# An antibody against a Clostridial nucleotidyl transferase domain

An arginine stands out on a helical surface otherwise rich in glutamates and leucines. That surface is our site, on a polymerase nucleotidyl transferase domain-containing protein from Clostridia, and our binder is an antibody Fv.

The target: MAGTTAQERLTSVLRDFKRGVEEIYGHRLKRIVLYGSHARGDAREDSDVDILLILGDPVNSADERAKLSELILELCLEHDVVLSVLPIGESTYATGKQPFLRNVRREGVVVA

The starting antibody: VH: QVQLQQSGPELVRPGVSVKISCKGSGYISSLGNLHWVKQSHAESLEWIGVIYADNGNTNYNQKFKDKATMTVDISSSTAYLELARLTSEDSAIYYCARSFYPSRSFGYWGQGTLVTVSS VL: DIVMTQTPKFLLVSAGDKVTITCKASQSISDKLTWYQQKPGQSPKLLIYYATSRRTGVPDRFTGSGYGTDFTFTISTVQAEDLAVYFCQQSYSYPYTFGGGTKVEIK

Computed backbone of the complex, before any changes:
């Protein structure tokens, strides 16, 4: 039954995250992809919730993290989870060849 | 977790002012958007307004704009509600509440401050 | 101001019964509807936000539904500790407004 509680927290935090980034970004929001152990189905109770946030260009990672900081803090505290959010540009995601991006495209779960 | 601690009960005479406090703890980087709510009886909740802790801006329910003044002292993580020219209609329990983002629902409430205006 | 009309005002039920409470908004509020529980002598407690989203830790016997103007809150199998006043609240536009409350008593 730990899986049910962990699934409830994952479902709740992803739902709230989606609503928050829709408000922050509007039409710049292109996609939300869950990756890492939660996407593979091998997460432990203390595993990070790993999110790739695809935004319309241009994207400066530091600027986007600053915009997201309050949302991330609120969600981590409310849901008792660790969120790891990586913002990335639409063009970089579409054409990037790095092993990380290949793994996300293969294993990731589209949330939005 | 955010915790909100309010000042103790007030017994006051008509015509004076009272100032009640709401101190945040457990999450001190921001009081966030802090709301005040009046409860006149068990089935009567009224929103007084919101103060934005980061810049001190306010939005008042027009019903309370000439009655209530909301302020914040960021250095002490304390918000204040001042009620002016008290009458018996102001006798109530007053709550501070912090909305959580993004829903703006009130997820964290103070314990309430009873204000009694004696005749 | 958006008027929230909450019914019924009072329910006397037995443990195990289903409780249904409704709120009607005087204009559309999308899904910006919150349900609170206030037990005697306590502050309100957030149960459901965005009309249907249960706060983490709230038992699954509490559910919400609706969109626009008509909203429903349900306790599927009421328990003795659910004795409280329940409120809906809209956060669509200022001033935020509450329903008139529903007192639930267990006989």

Our arginine is R19. Target residues go unprefixed, while H: and L: mark the antibody's heavy and light chains, each numbered sequentially. Every structure and binding effect here is predicted, not measured. We compare each variant with the parent, the best design so far.

## 1. H:R98H + H:Y108D + L:R55F

We begin at the glutamates. In CDR-H3, H:R98 forms a salt bridge with E74 and H:Y108 hydrogen-bonds to E78, which also pairs with L:R55 in CDR-L2. Were the binder to take on these replacements, the predicted result would be a large loss of binding. No reliable pose emerges, plausibly because we remove positive charge and add negative charge opposite acids.

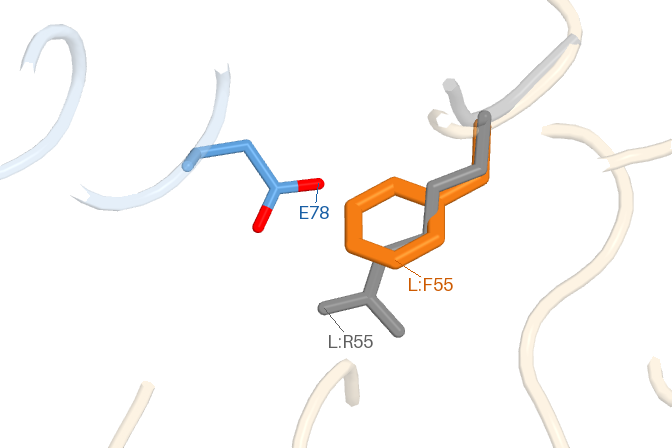
L:R55F near E78, overlaid on the parent's pose, with the old side chain gray, the new orange and target residues blue. These views use one predicted model apiece and draw its polar contacts as dashes; the text follows the consensus of the predictions, so the two can differ.

## 2. H:F100L + L:Y50D

H:F100 in CDR-H3 rests against E78, and L:Y50 in CDR-L2 against R19. With these replacements, the modelled binder appears to bind much less tightly. It has no convincing placement, so we cannot tell which lost ring matters.

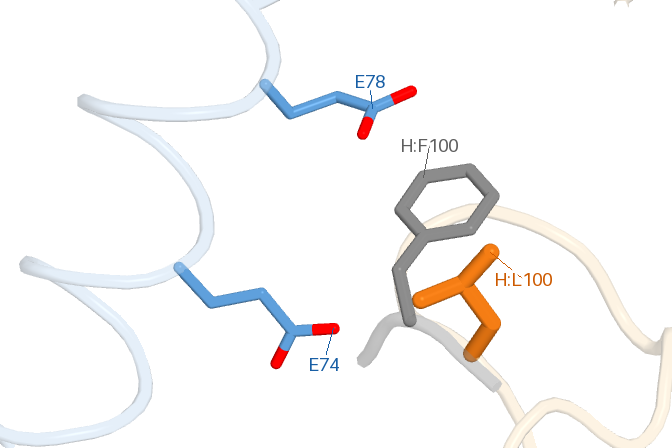
H:F100L beside E74 and E78.

## 3. H:P102F + H:F106L

Both positions lie in CDR-H3. H:P102 touches D16, R19 and G20, while H:F106 has no lasting target contact. From what the model says, this pair likely enhances binding, and we have a new parent.

The pose shifts. H:F102 lies against D16, E74, L75 and E78, and H:Y101 gains contact with E70 and E74, although H:R98 loses its salt bridge. A ring spanning the helices may bury more surface than proline, but H:L106, still without steady contact, could contribute indirectly.

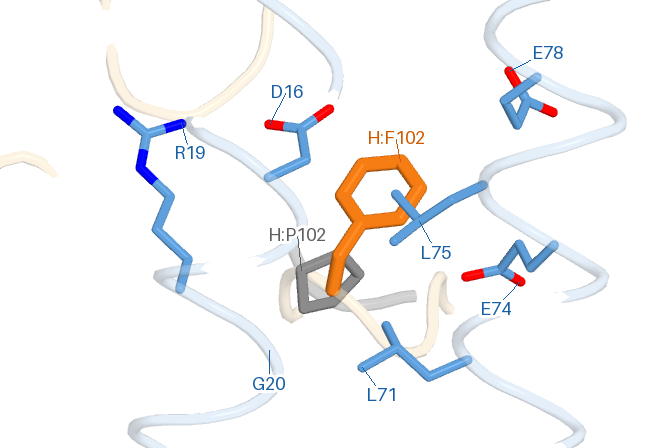
H:P102F among D16, R19, G20, E74, L75 and E78.

## 4. L:Y49F

The framework residue L:Y49 leans on D16 and hydrogen-bonds to it. Were the binder to take on phenylalanine here, we would expect a loss of binding. The ring moves to E78 and H79 in a shifted pose, and H:Y101 leaves E70. The missing hydroxyl probably helps position the antibody.

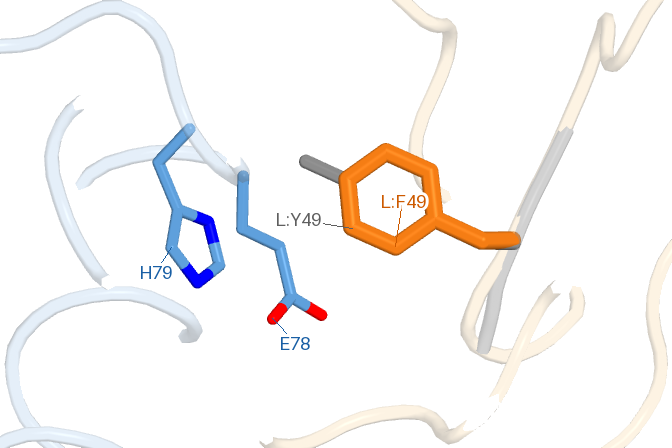
L:Y49F near E78 and H79, with the parent overlaid on the new pose.

## 5. H:S30R + H:Y101L + L:R55Y

H:S30 in CDR-H1 has no steady partner. H:Y101 lies along E70, L71 and E74, hydrogen-bonding to E70, and L:R55 pairs with E78. With these replacements, predicted binding is far weaker. No dependable pose remains, perhaps because the glutamates lose polar partners.

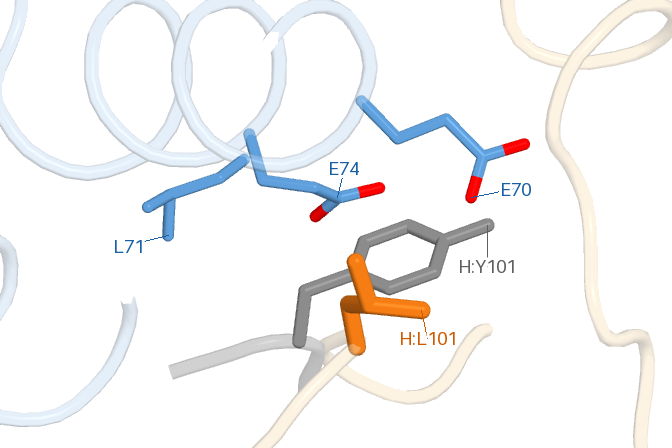
H:Y101L beside E70, L71 and E74.

## 6. L:K32Y + L:Y50D

L:K32 in CDR-L1 has no stable contact in this parent, and L:Y50 rests on R19. From what the model says, the pair likely diminishes binding sharply. Aspartate seems a natural partner for arginine, but without a trustworthy pose we have no contacts to explain the result.

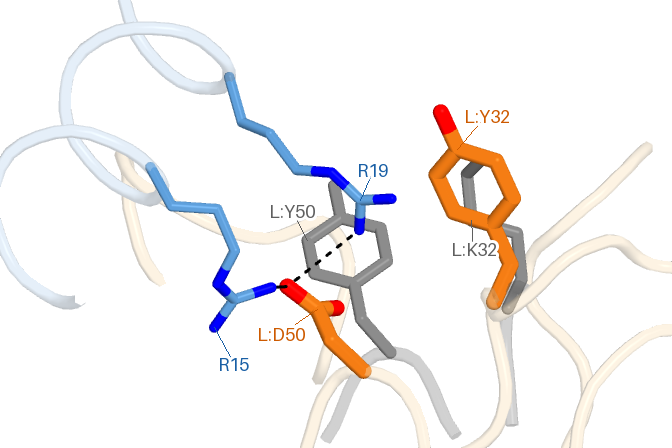
L:Y50D and L:K32Y near R15 and R19.

## 7. H:F100L + L:K32Y + L:Y50D

Now we combine that pair with leucine in place of H:F100, which touches E74 and E78. Were the binder to take on all three, the predicted result would be a large improvement in binding. This becomes the parent.

L:Y32 lies against R19, and L:D50 forms a salt bridge with it despite sitting near the like-charged D16. H:L100 keeps only E74, H:R98 regains E74, H:Y108 switches its hydrogen bond from E78 to E74, and the L:T56 backbone bonds to E78.

Notice that variants 2 and 6 each contain part of this set, and both fare badly. Only H:F100L separates this variant from variant 6, so the smaller side chain may let the new light-chain contacts settle.

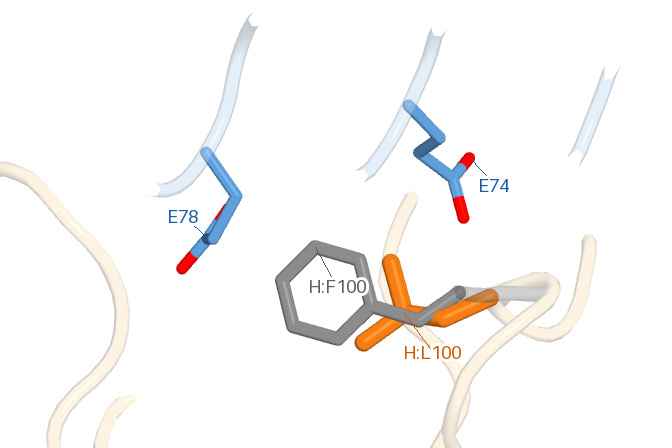
H:F100L beside E74 and E78.

## 8. H:L100R + L:D31Y + L:D50S

H:L100 touches E74, while L:D31 in CDR-L1 and L:D50 pair with R19. With these replacements, the modelled binder appears to hold far less tightly. No credible pose forms. Stripping R19 of its acidic partners is a likely cause, though the long arginine may also crowd the interface.

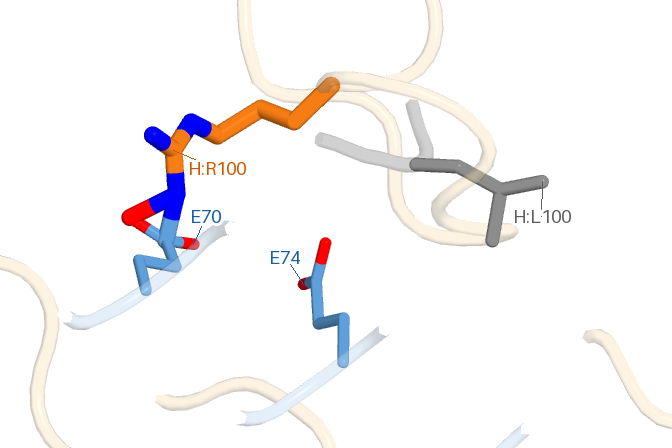
H:L100R near E70 and E74.

## 9. H:S30L + H:R104Q

H:S30 makes no lasting contact, whereas H:R104 in CDR-H3 forms a salt bridge with E23. From what the model says, this pair likely weakens binding greatly. The antibody adopts a different pose, with H:Q104 grazing T11, S12 and R15 and H:L30 still unengaged. The lost charge pair may be an anchor.

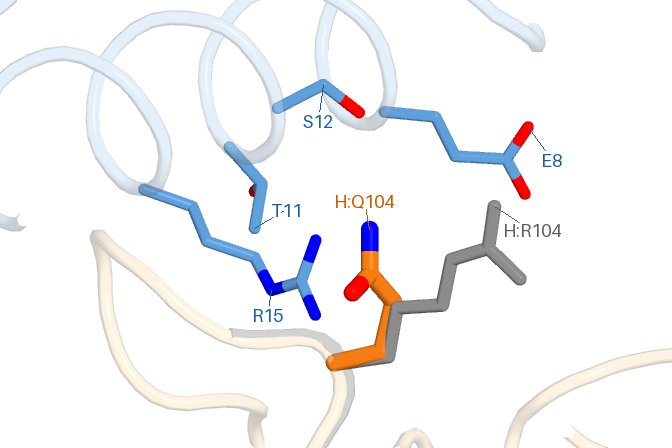
H:R104Q near T11, S12 and R15, with the parent overlaid on the new pose.

## 10. H:Y27L + H:R98Y + H:F102L

H:Y27 in CDR-H1 covers L73 and L77, H:R98 pairs with E74, and H:F102 spans D16, E74, L75 and E78. Were the binder to take on these replacements, we would expect a steep loss of binding. The pose is uncertain, and either the reduced packing or the missing charge could be responsible.

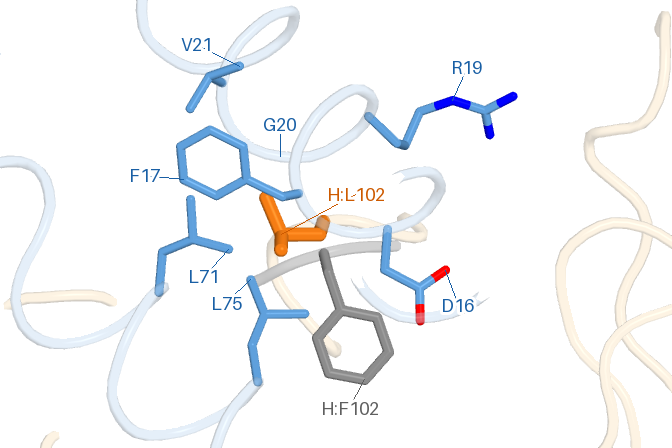
H:F102L near D16, G20, L71 and L75, overlaid on the parent's pose.

## 11. H:Y101K

H:Y101 lies along E70, L71 and E74, hydrogen-bonding to E70 and, through a backbone contact, to E74. With lysine here, the modelled binder appears to bind more tightly, and we carry it forward.

H:K101 keeps the packing and backbone bond and forms a salt bridge with E70, though H:L100 loses touch with E74. Lysine probably suits this spot because its hydrocarbon stem can stand in for the ring while its tip meets the acid.

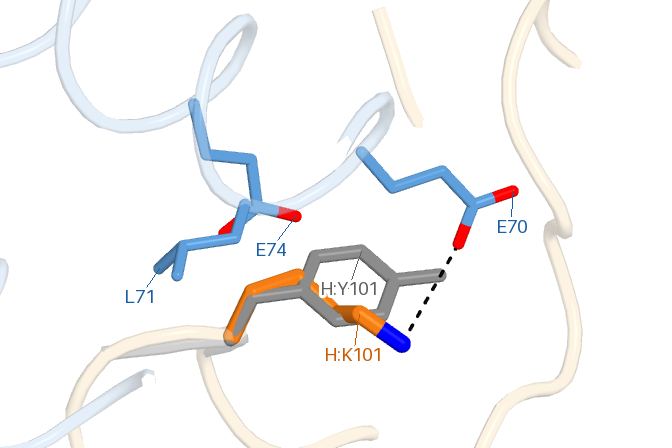
H:Y101K beside E70, L71 and E74.

## 12. L:D50E

L:D50 pairs with R19 and sits close to D16. From what the model says, lengthening it to glutamate likely diminishes binding. Yet L:E50 keeps the salt bridge, packs against R19 and no longer approaches D16. The contacts do not explain this loss.

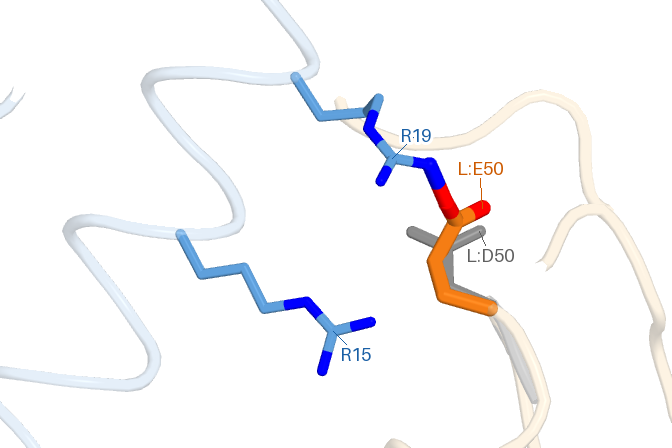
L:D50E near R15 and R19.

## 13. H:S29K + H:F102K

H:S29 in CDR-H1 makes a backbone hydrogen bond to E70, and H:F102 sits against D16, E74, L75 and E78. Were the binder to take on both lysines, the predicted result would be a large loss of binding.

H:K102 does form salt bridges with D16 and E78. However, H:K29 only brushes E70, H:R98 trades E74 for E70, and L:Y32 leaves R19. The new charge pairs apparently cannot repay the disturbed contacts and the cost of shedding water.

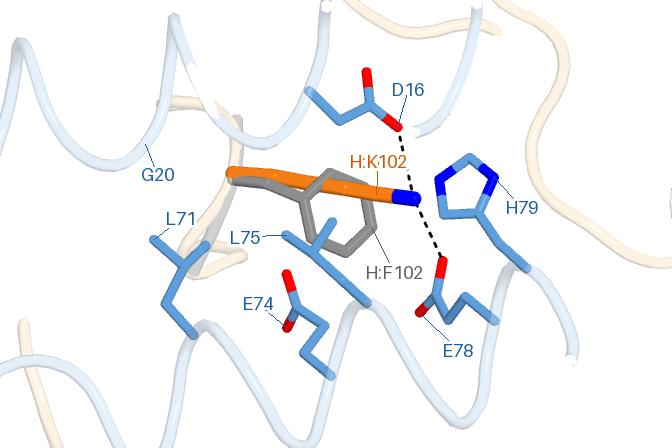
H:F102K among D16, E74, L75 and E78.

## 14. L:Y49E + L:R55K

L:Y49 hydrogen-bonds to D16, and L:R55 lies against E78 in a salt bridge. With these replacements, computed binding is much weaker. We get no reliable pose. Glutamate may repel D16, and lysine may not reproduce arginine's reach.

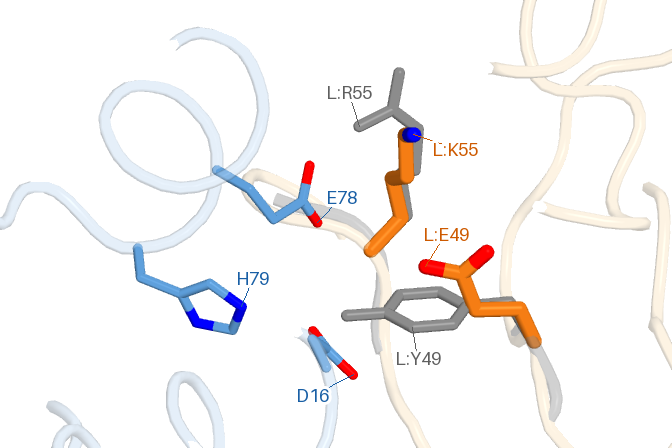
L:Y49E and L:R55K near D16, E78 and H79, overlaid on the parent's pose.

## 15. H:Y27E + H:F102Y + H:Y108L

H:Y27 rests on L73, H:F102 spans the helices, and H:Y108 packs and hydrogen-bonds with E74. From what the model says, this set likely cuts binding severely.

H:Y102 keeps most of the packing and hydrogen-bonds to E78, but H:E27 merely skims L77 and H:L108 has no steady contact. The lost tyrosine contacts seem the likelier cause, though we cannot separate the replacements.

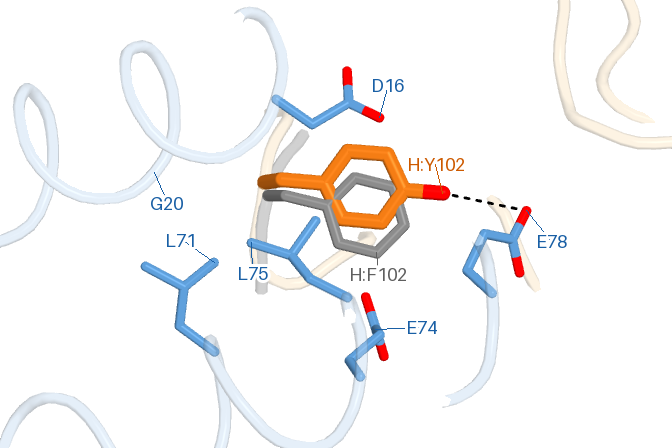
H:F102Y among D16, E74, L75 and E78.

## 16. H:I28H + L:Y32E + L:R55Y

H:I28 in CDR-H1 touches E70 and E74, L:Y32 lies on R19, and L:R55 pairs with E78. Were the binder to take on these replacements, we would expect a major loss of binding. No pose is convincing, perhaps because packing and a salt bridge go together.

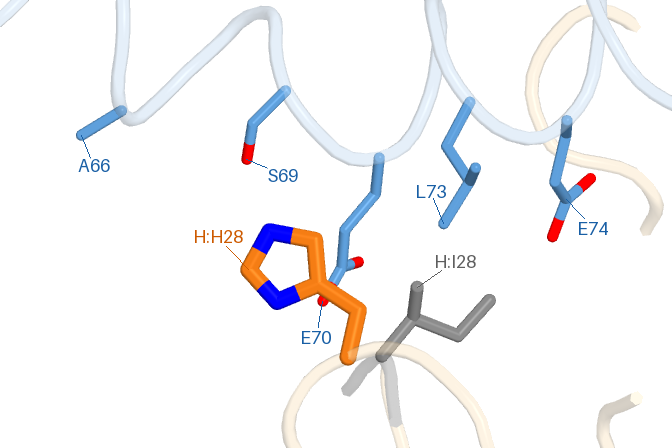
H:I28H near E70, L73 and E74, overlaid on the parent's pose.

## 17. H:S29A + H:R104Y

H:S29 has its backbone bond to E70, and H:R104 its salt bridge with E23. With this pair, the modelled binder appears to bind far less tightly. Its placement is unresolved. Alanine can keep a backbone bond, so suspicion falls on the lost arginine, as in variant 9.

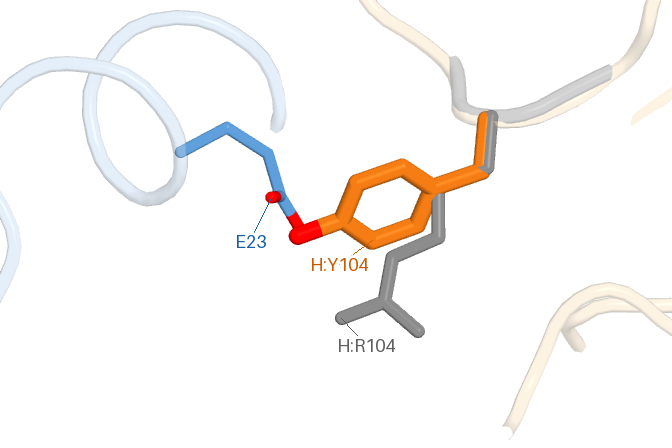
H:R104Y near E23, overlaid on the parent's pose.

## 18. H:Y27D

H:Y27 rests against L73. From what the model says, aspartate here likely diminishes binding greatly. H:D27 sits near the like-charged E70, and L:Y32 loses R19. We are probably exchanging hydrophobic contact for repulsion.

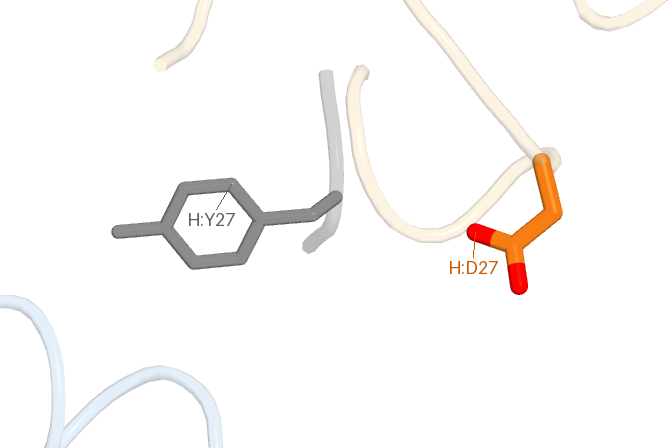
H:Y27D, with the parent overlaid on the new pose and no target residue near enough to draw.

## What this target wants

Our best design is variant 11, carrying H:F100L + H:Y101K + H:P102F + H:F106L + L:K32Y + L:Y50D. It is predicted to bind far better than the start, with a confidently modelled interface.

Its sequence: VH: QVQLQQSGPELVRPGVSVKISCKGSGYISSLGNLHWVKQSHAESLEWIGVIYADNGNTNYNQKFKDKATMTVDISSSTAYLELARLTSEDSAIYYCARSLKFSRSLGYWGQGTLVTVSS VL: DIVMTQTPKFLLVSAGDKVTITCKASQSISDYLTWYQQKPGQSPKLLIYDATSRRTGVPDRFTGSGYGTDFTFTISTVQAEDLAVYFCQQSYSYPYTFGGGTKVEIK

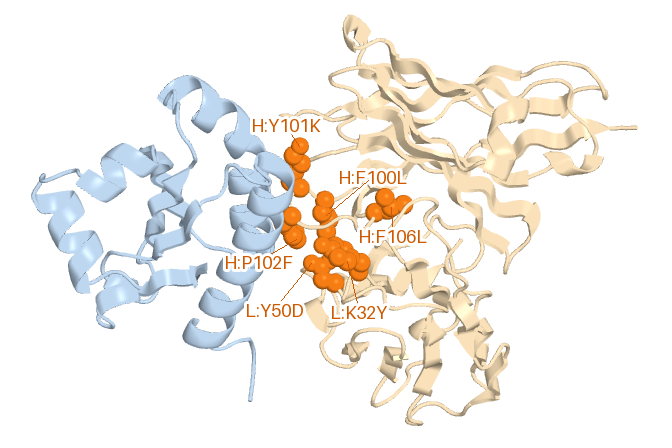
The final complex, with the target pale blue, the binder pale orange and the changed side chains as orange spheres.

The predictions favor positive side chains facing the glutamates: H:K101 at E70, H:R98 at E74, H:R104 at E23 and L:R55 at E78. Around R19 they favor the aspartates L:D31 and L:D50 and the ring of L:Y32, with the last two succeeding only alongside the compact H:L100.

They also favor aromatic packing, with H:F102 across L75 and its neighbors, H:Y27 on L73, and tyrosine hydroxyls from L:Y49 to D16 and H:Y108 to E74. Many of these preferences come from combined replacements, and the best isolated evidence concerns H:27, H:100, H:101, L:49 and L:50.

The predictions discourage an acid at H:27, removing the L:Y49 hydroxyl, lengthening L:D50 and giving up the arginines that face glutamates. An added salt bridge looks most useful when the surrounding packing survives.